Substitutions in a nanobody against the Chlamydia anti-sigma factor antagonist

The nanobody covered a mostly helical surface of the Chlamydia anti-sigma factor antagonist, where leucine, alanine and valine side chains formed a hydrophobic patch bordered by an arginine and a lysine. All structures and outcomes here were predictions from modeled interfaces, not measurements.

Target sequence: MEWIAREYKNIFIVSLKGDMDAVTVPALEEFLTKSIAKGRVNVLLNMEKVFYMSSAGLRTLLSLAKLTQNHNGKLCICCLRDEVADIIRIAGLDKVITIRKAEQESFSDF

Starting nanobody: EVQLVESGGGVVQPGRSLRLSCAASGFNFGFYELHWVRQAPGKGLEWIGNILLKVITEYNPSLKSLVTISRDDSTNTLYLQMNSLRAEDTAIYYCARSDIILDDGYDPLGAIDSWGKGTLVTVSS

Folding the sequences together gives this model.
Amino acid sequence: MEWIAREYKNIFIVSLKGDMDAVTVPALEEFLTKSIAKGRVNVLLNMEKVFYMSSAGLRTLLSLAKLTQNHNGKLCICCLRDEVADIIRIAGLDKVITIRKAEQESFSDF
Amino acid sequence: EVQLVESGGGVVQPGRSLRLSCAASGFNFGFYELHWVRQAPGKGLEWIGNILLKVITEYNPSLKSLVTISRDDSTNTLYLQMNSLRAEDTAIYYCARSDIILDDGYDPLGAIDSWGKGTLVTVSS
């Protein structure tokens, strides 16, 4: 699991690459938790290059979304591949986290 | 305020099935794990399992083949389906809530922050 982080206005945009599973998510969770604690409370995850999502990945996304909300911010997701989008919808995560097709569409959510 | 209200308990014959319900309110269900826990007479608490979102479940390995946990987000209701009940399943059954559990080795009972009052299930001939 790799990522590239950047800022746009008040949004911390993190482009993810690789699988989201129990082995890969702890480092991402640590990075985002620290970033949120430093005030980057509006997080957009670009998941265009994420090809696999496990239950550990879903738990991590939900925990981070809750963390941003506790800091008066928001976590959103964009650019899901169809396979990952199906997993997220079946689990019901799409009812808890705002999901858009593209980064530009997500900016008005913040 | 957080509320967890169990129902569906009562007397049931051995070999039968029973479904318990828990009406939950006062919090965002999507951000919490929901648990079933039981306490047999004279025994300690026994964690049965939990659910996060619609389909993310974990079970006590000793009970996994006997129980199913589900939830209905439209009614904010948690369910416990129990099959092939035996006398040793006689207990008070509690609905409970915790924060999201990220650590595989964590004791789920230690994470619980809110409890229901419980519903008594008696398995007797």

Residues are numbered sequentially along each chain, not by an antibody scheme, and belong to the nanobody unless assigned to the target. In CDR1, Phe31 lay against target Leu62, Ala65, Lys66, Gln69 and Val96. Target Leu62 also met Leu52 and Leu53 of CDR2 and Ile100 of CDR3. Salt bridges joined Glu33 to target Arg59 and Asp99 to target Lys66. Each mutant was built on and compared with the template, the best design so far.

G30Y/F31Q/E33Q ranked far lower than the starting template. The mutant could not be placed reliably on the target, so its contacts were unknown. It lacked both the Phe31 ring and the charge that paired with target Arg59, and either loss, or the added bulk at position 30, could have been responsible.

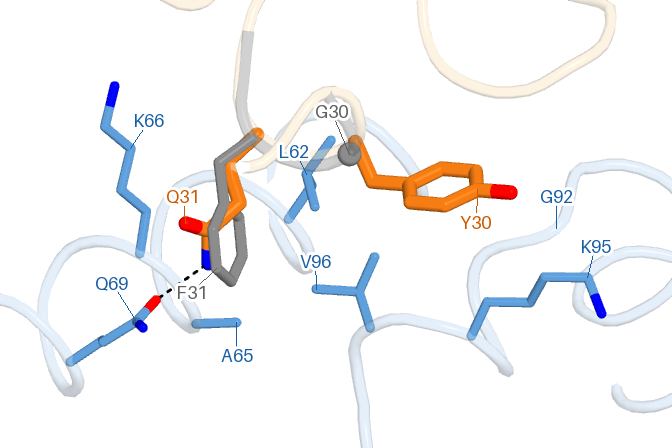
F31Q and G30Y near target Leu62, Lys66 and Val96, with old side chains gray, new ones orange and target residues blue. Here and below, any dashes link polar atoms that lie close in one sampled model; only those that persist from model to model count as bonds in the text.

K54L/I101H gave a predicted gain and became the template. Leu54 kept the contacts with target Ala91 and Gly92, including a hydrogen bond between backbones that did not require lysine. His101 hydrogen bonded to target Arg59, as the Ile101 backbone had. Such similar contacts left the gain unexplained.

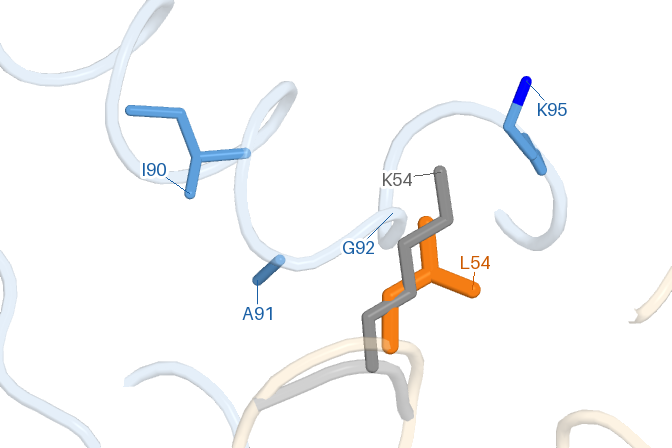
K54L beside target Ala91 and Gly92.

F31W/L52D was far inferior by the score and yielded no dependable model of the complex. Leu52 had rested against target Arg59 and Leu62. Aspartate might seem a partner for arginine, but burying its charge beside leucine is costly. The larger ring at position 31 may also have fitted poorly.

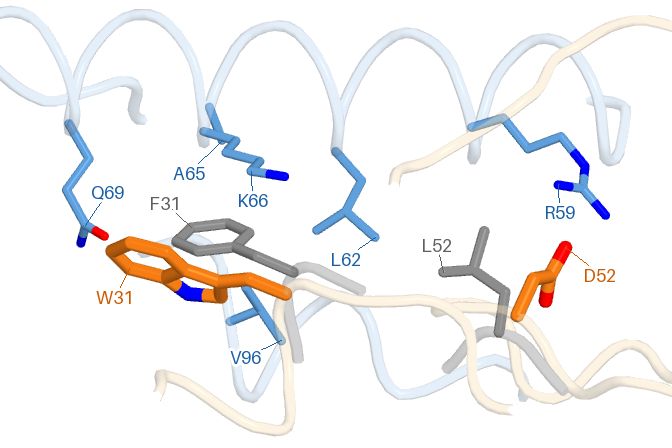
F31W/L52D laid onto the template's pose, near target Arg59, Leu62 and Lys66.

E33Y/L52D brought a large predicted loss, again with an uncertain binding position. Tyrosine could not keep the salt bridge from position 33 to target Arg59. Suspicion also fell on Asp52, shared with the preceding mutant, although neither mutant isolated it.

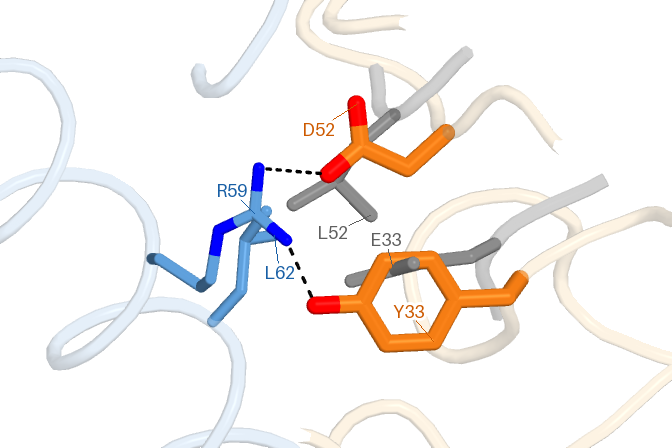
L52D and E33Y near target Arg59 and Leu62.

V55T/H101I ranked about level with the template, which was retained. Thr55, branched like valine, kept the contact with target Ala91 and also reached target Ile90. Ile101 again bonded to target Arg59 through its backbone, suggesting that histidine was not essential there.

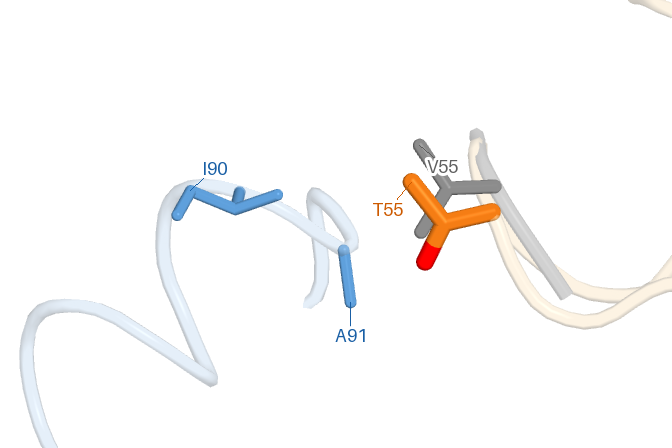
V55T beside target Ile90 and Ala91.

V55A/L102Y ranked lower. The shortened side chain at position 55 only grazed target Ala91. Tyr102 kept leucine's contacts with target Arg59 and Ser63, hydrogen bonded to that serine and reached target Glu29 and Thr60, while Leu54 picked up target Lys95. Either these additions failed to repay the lost valine packing, or tyrosine carried a cost of its own.

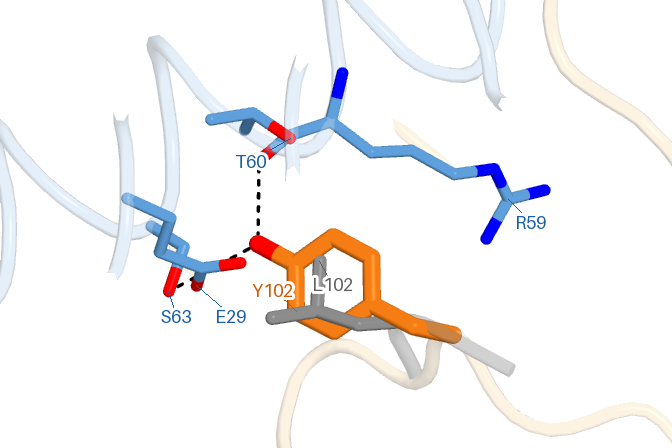
L102Y among target Glu29, Arg59, Thr60 and Ser63.

G30I/L102D was superior by the score, and both substitutions were carried forward. Gly30 had scarcely reached the target, whereas Ile30 settled against target Val96. Asp102 gave up leucine's contacts and made no lasting ones. Extended hydrophobic coverage was the likelier source of the gain, though the two changes were not separated.

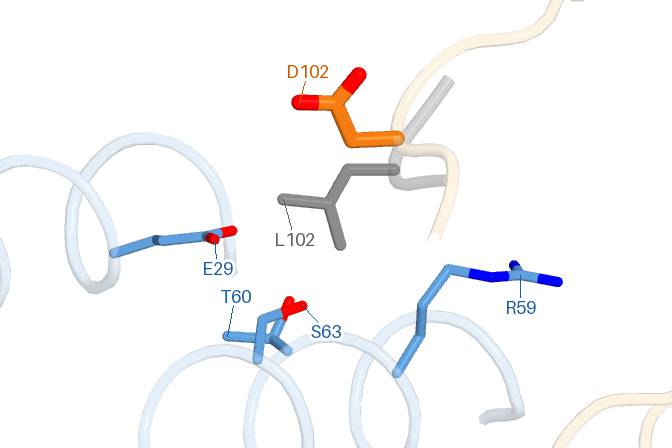
L102D near target Glu29, Arg59 and Ser63.

A large predicted loss followed I56W/H101D. Ile56 had touched target Ser55 and Leu58, but tryptophan touched only the serine. Position 101 exchanged its backbone bond to target Arg59 for a hydrogen bond to target Ser63 and a salt bridge to target Lys66, while approaching the like charge of target Glu29. Leu52 and Ile100 lost target Arg59, and Leu54 lost target Gly92, so the new polar bonds apparently came at the expense of existing packing.

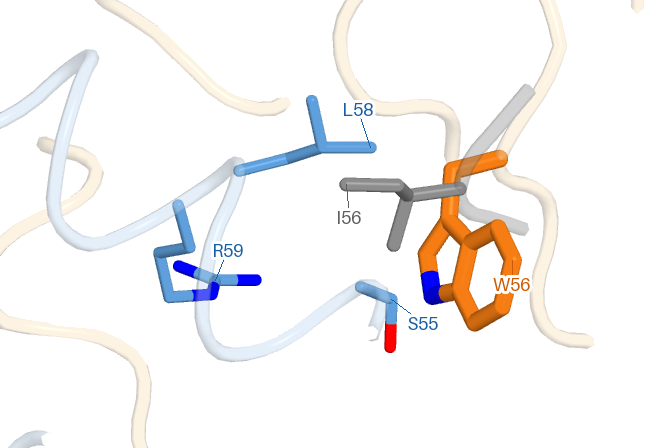
I56W near target Ser55, Leu58 and Arg59.

F31D/I100T ranked far lower, and no reliable pose emerged. Phe31 and Ile100 had both covered target Leu62. Their smaller, polar replacements probably removed too much hydrophobic surface from the center of the interface.

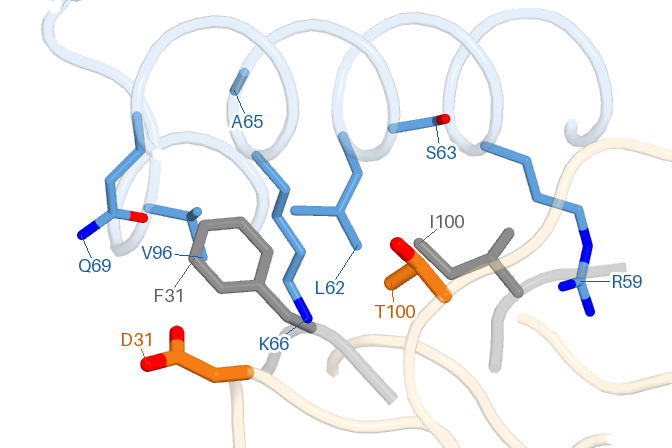
F31D and I100T near target Arg59, Leu62 and Lys66.

E33Y/L34M/A111L ranked higher and became the template. Glu33 by then only brushed target Arg59, as did Tyr33, and positions 34 and 111 had no persistent target contact before or after. The contacts did not explain the gain, which may have arisen within the nanobody. The acceptance of Tyr33 here pointed further toward Asp52 as the liability in E33Y/L52D.

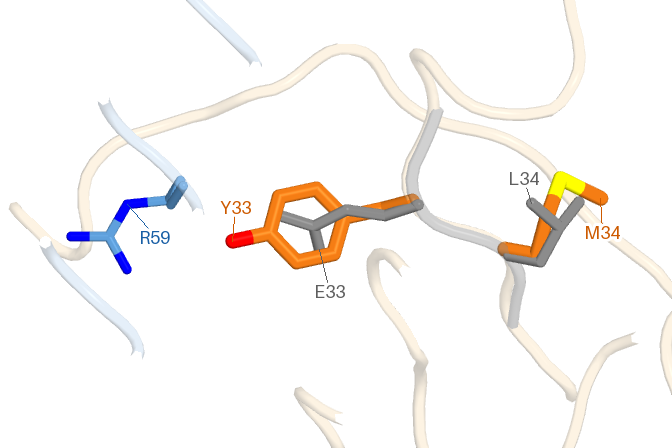
E33Y and L34M with target Arg59.

By the score, F31W/I56Y was far inferior. Trp31 kept phenylalanine's partners, added target Val96 and hydrogen bonded to target Gln69. Tyr56 reached target Leu58 as well as target Ser55. The added contacts gave no account of the loss, although larger rings can strain a fit while touching more of a surface.

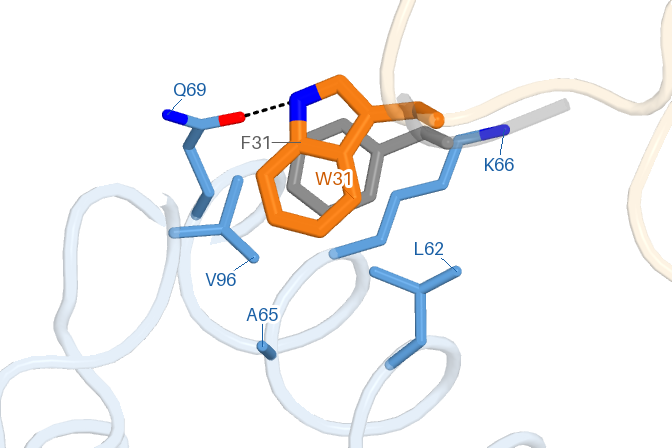
F31W among target Leu62, Lys66, Gln69 and Val96.

L52I/D99L produced a large predicted loss. Leu99 still touched target Lys66 but could not form a salt bridge, and Ile52 kept target Leu62 while losing target Arg59. Ile100 also lost its packing. Ile56 gained a contact and Glu58 a salt bridge with target Arg59, but these seemingly could not offset the wider disruption.

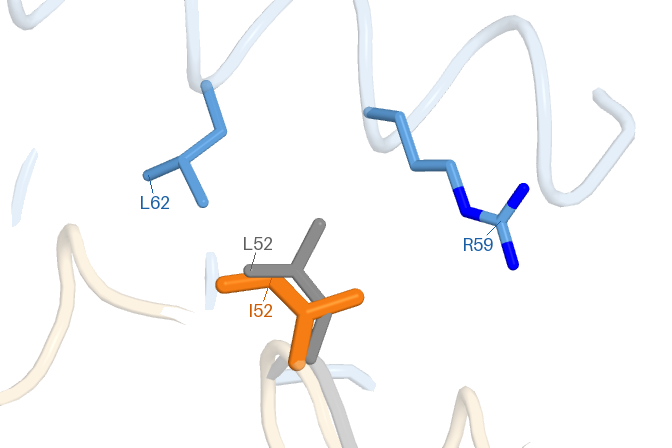
L52I beside target Arg59 and Leu62.

I56W/D99E also ranked far lower. Glu99 preserved the salt bridge to target Lys66, Trp56 added target Leu58, and Asn28 gained a hydrogen bond to target Gln69. However, Leu53 parted from target Leu93, hinting that the larger side chains had shifted CDR2 on the hydrophobic patch.

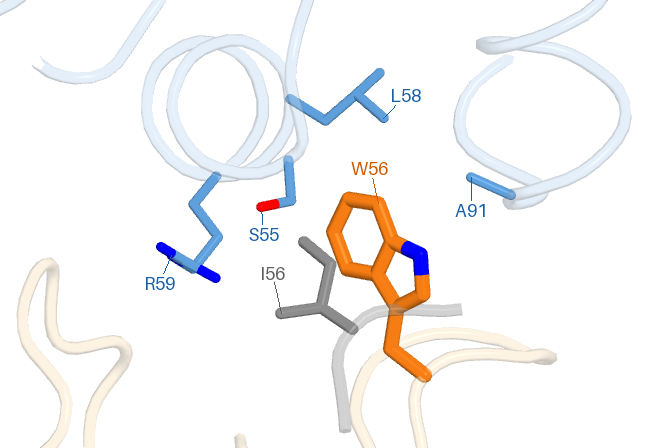
I56W near target Ser55, Leu58 and Ala91.

F31L/H101Y was inferior by the score. Of phenylalanine's partners, Leu31 retained only target Lys66, while Tyr101, like histidine, hardly met target Arg59. Hydrophobic character alone therefore seemed insufficient at position 31, where the flat ring had spanned neighboring turns of the target helix.

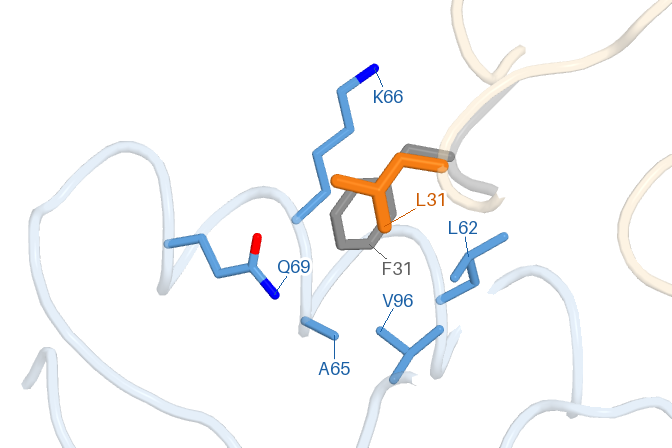
F31L near target Leu62, Ala65, Lys66 and Gln69.

With F31K/I56Y the predicted loss was large. Lys31 hydrogen bonded to target Gln69 and reached target Val96, but lost target Ala65 and brought a positive side chain alongside target Lys66. Tyr56 again added target Leu58. Elsewhere, Leu52 left target Leu62 and Val55 left target Ile90, which suggested poorer seating of CDR2.

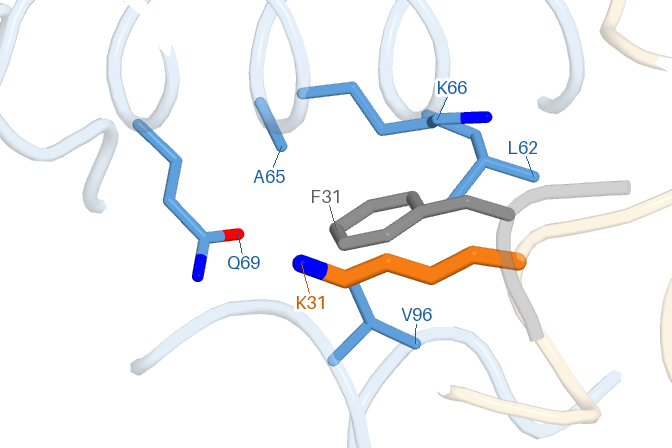
F31K among target Leu62, Lys66 and Gln69.

I30A/I56N ranked lower. Asn56 added a hydrogen bond to the backbone of target Ser55, but Ala30 was too short to press against target Val96. This agreed with a useful role for Ile30, although a cost from asparagine could not be excluded.

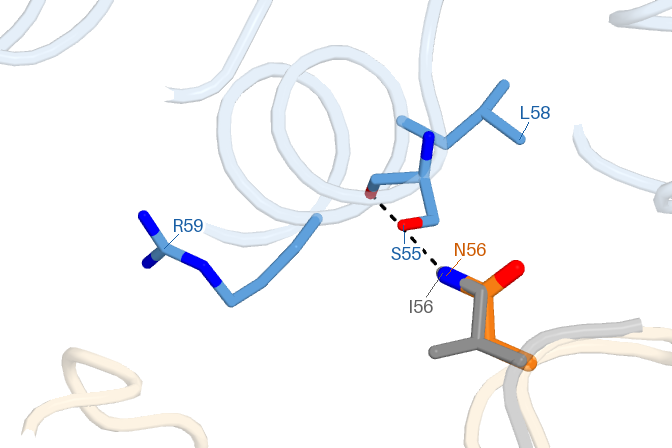
I56N beside target Ser55 and Leu58.

I56R/I100L proved far inferior by the score. Arg56 touched target Ser55 as isoleucine had, but introduced positive charge near an already basic surface. Leu100 kept target Leu62 and Ser63 and lost target Arg59, which formed a salt bridge with Asp102. Either the added charge or the altered branching could have outweighed that new pairing.

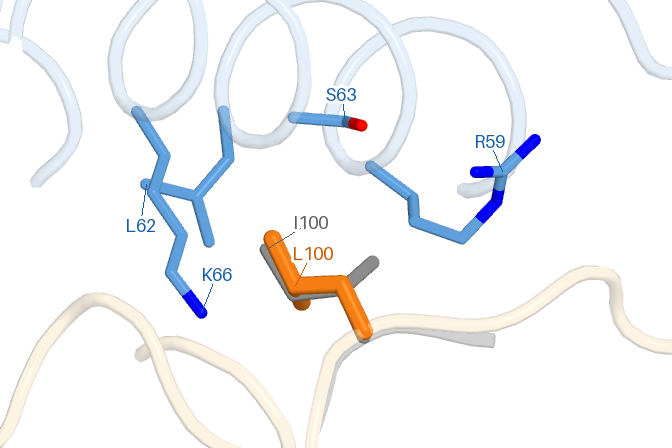
I100L near target Arg59, Leu62 and Ser63.

L52F/L53G ranked far lower. Phe52 extended leucine's contacts to target Ser55 and Leu58, and Tyr33 closed on target Arg59. Gly53, lacking a side chain, surrendered nearly all packing against target Leu62, Ala91 and Leu93, and Val55 lost target Ala91. Broader contact at the edge probably could not replace a leucine in the middle of the patch.

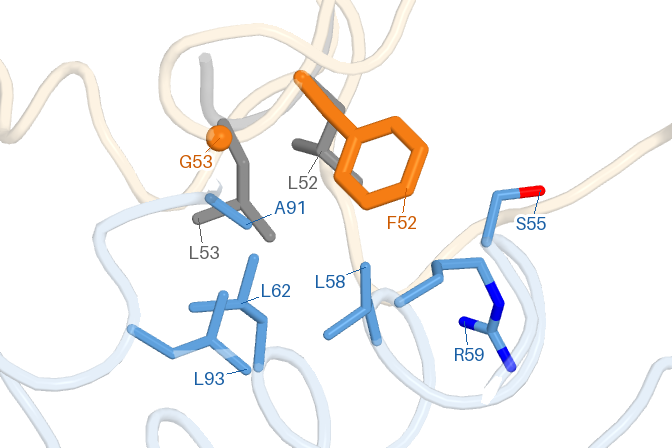
L52F and L53G near target Leu58, Leu62, Ala91 and Leu93.

The best design overall carried G30I/E33Y/L34M/K54L/I101H/L102D/A111L. It ranked far higher than the starting nanobody, and its interface was predicted with confidence.

Final nanobody: EVQLVESGGGVVQPGRSLRLSCAASGFNFIFYYMHWVRQAPGKGLEWIGNILLLVITEYNPSLKSLVTISRDDSTNTLYLQMNSLRAEDTAIYYCARSDIHDDDGYDPLGLIDSWGKGTLVTVSS

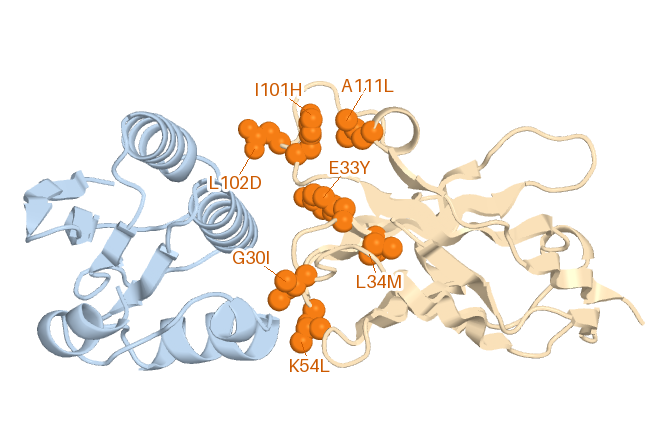
The final complex, with the target pale blue, the nanobody pale orange and side chains that differ from the start as orange spheres.

The predictions favored a closely fitted hydrophobic cover around target Leu62, supplied by phenylalanine at position 31, leucines at 52 and 53, and isoleucine at 100. Around this center they favored Ile30 against target Val96, a backbone hydrogen bond from position 54 to target Ala91, a small branched residue at 55, and Asp99 paired with target Lys66. Positions 101 and 102 seemed less dependent on side-chain packing, and Asp102 was tolerated even near target Glu29.

The changes to avoid, on these predictions, were charged or smaller residues in the hydrophobic center, a larger ring at 31, aromatic or basic residues in place of Ile56, and replacement of Asp99. Because substitutions were tested in combinations, each preference remained an inference. Added hydrogen bonds and salt bridges repeatedly failed to raise the ranking when established packing was lost.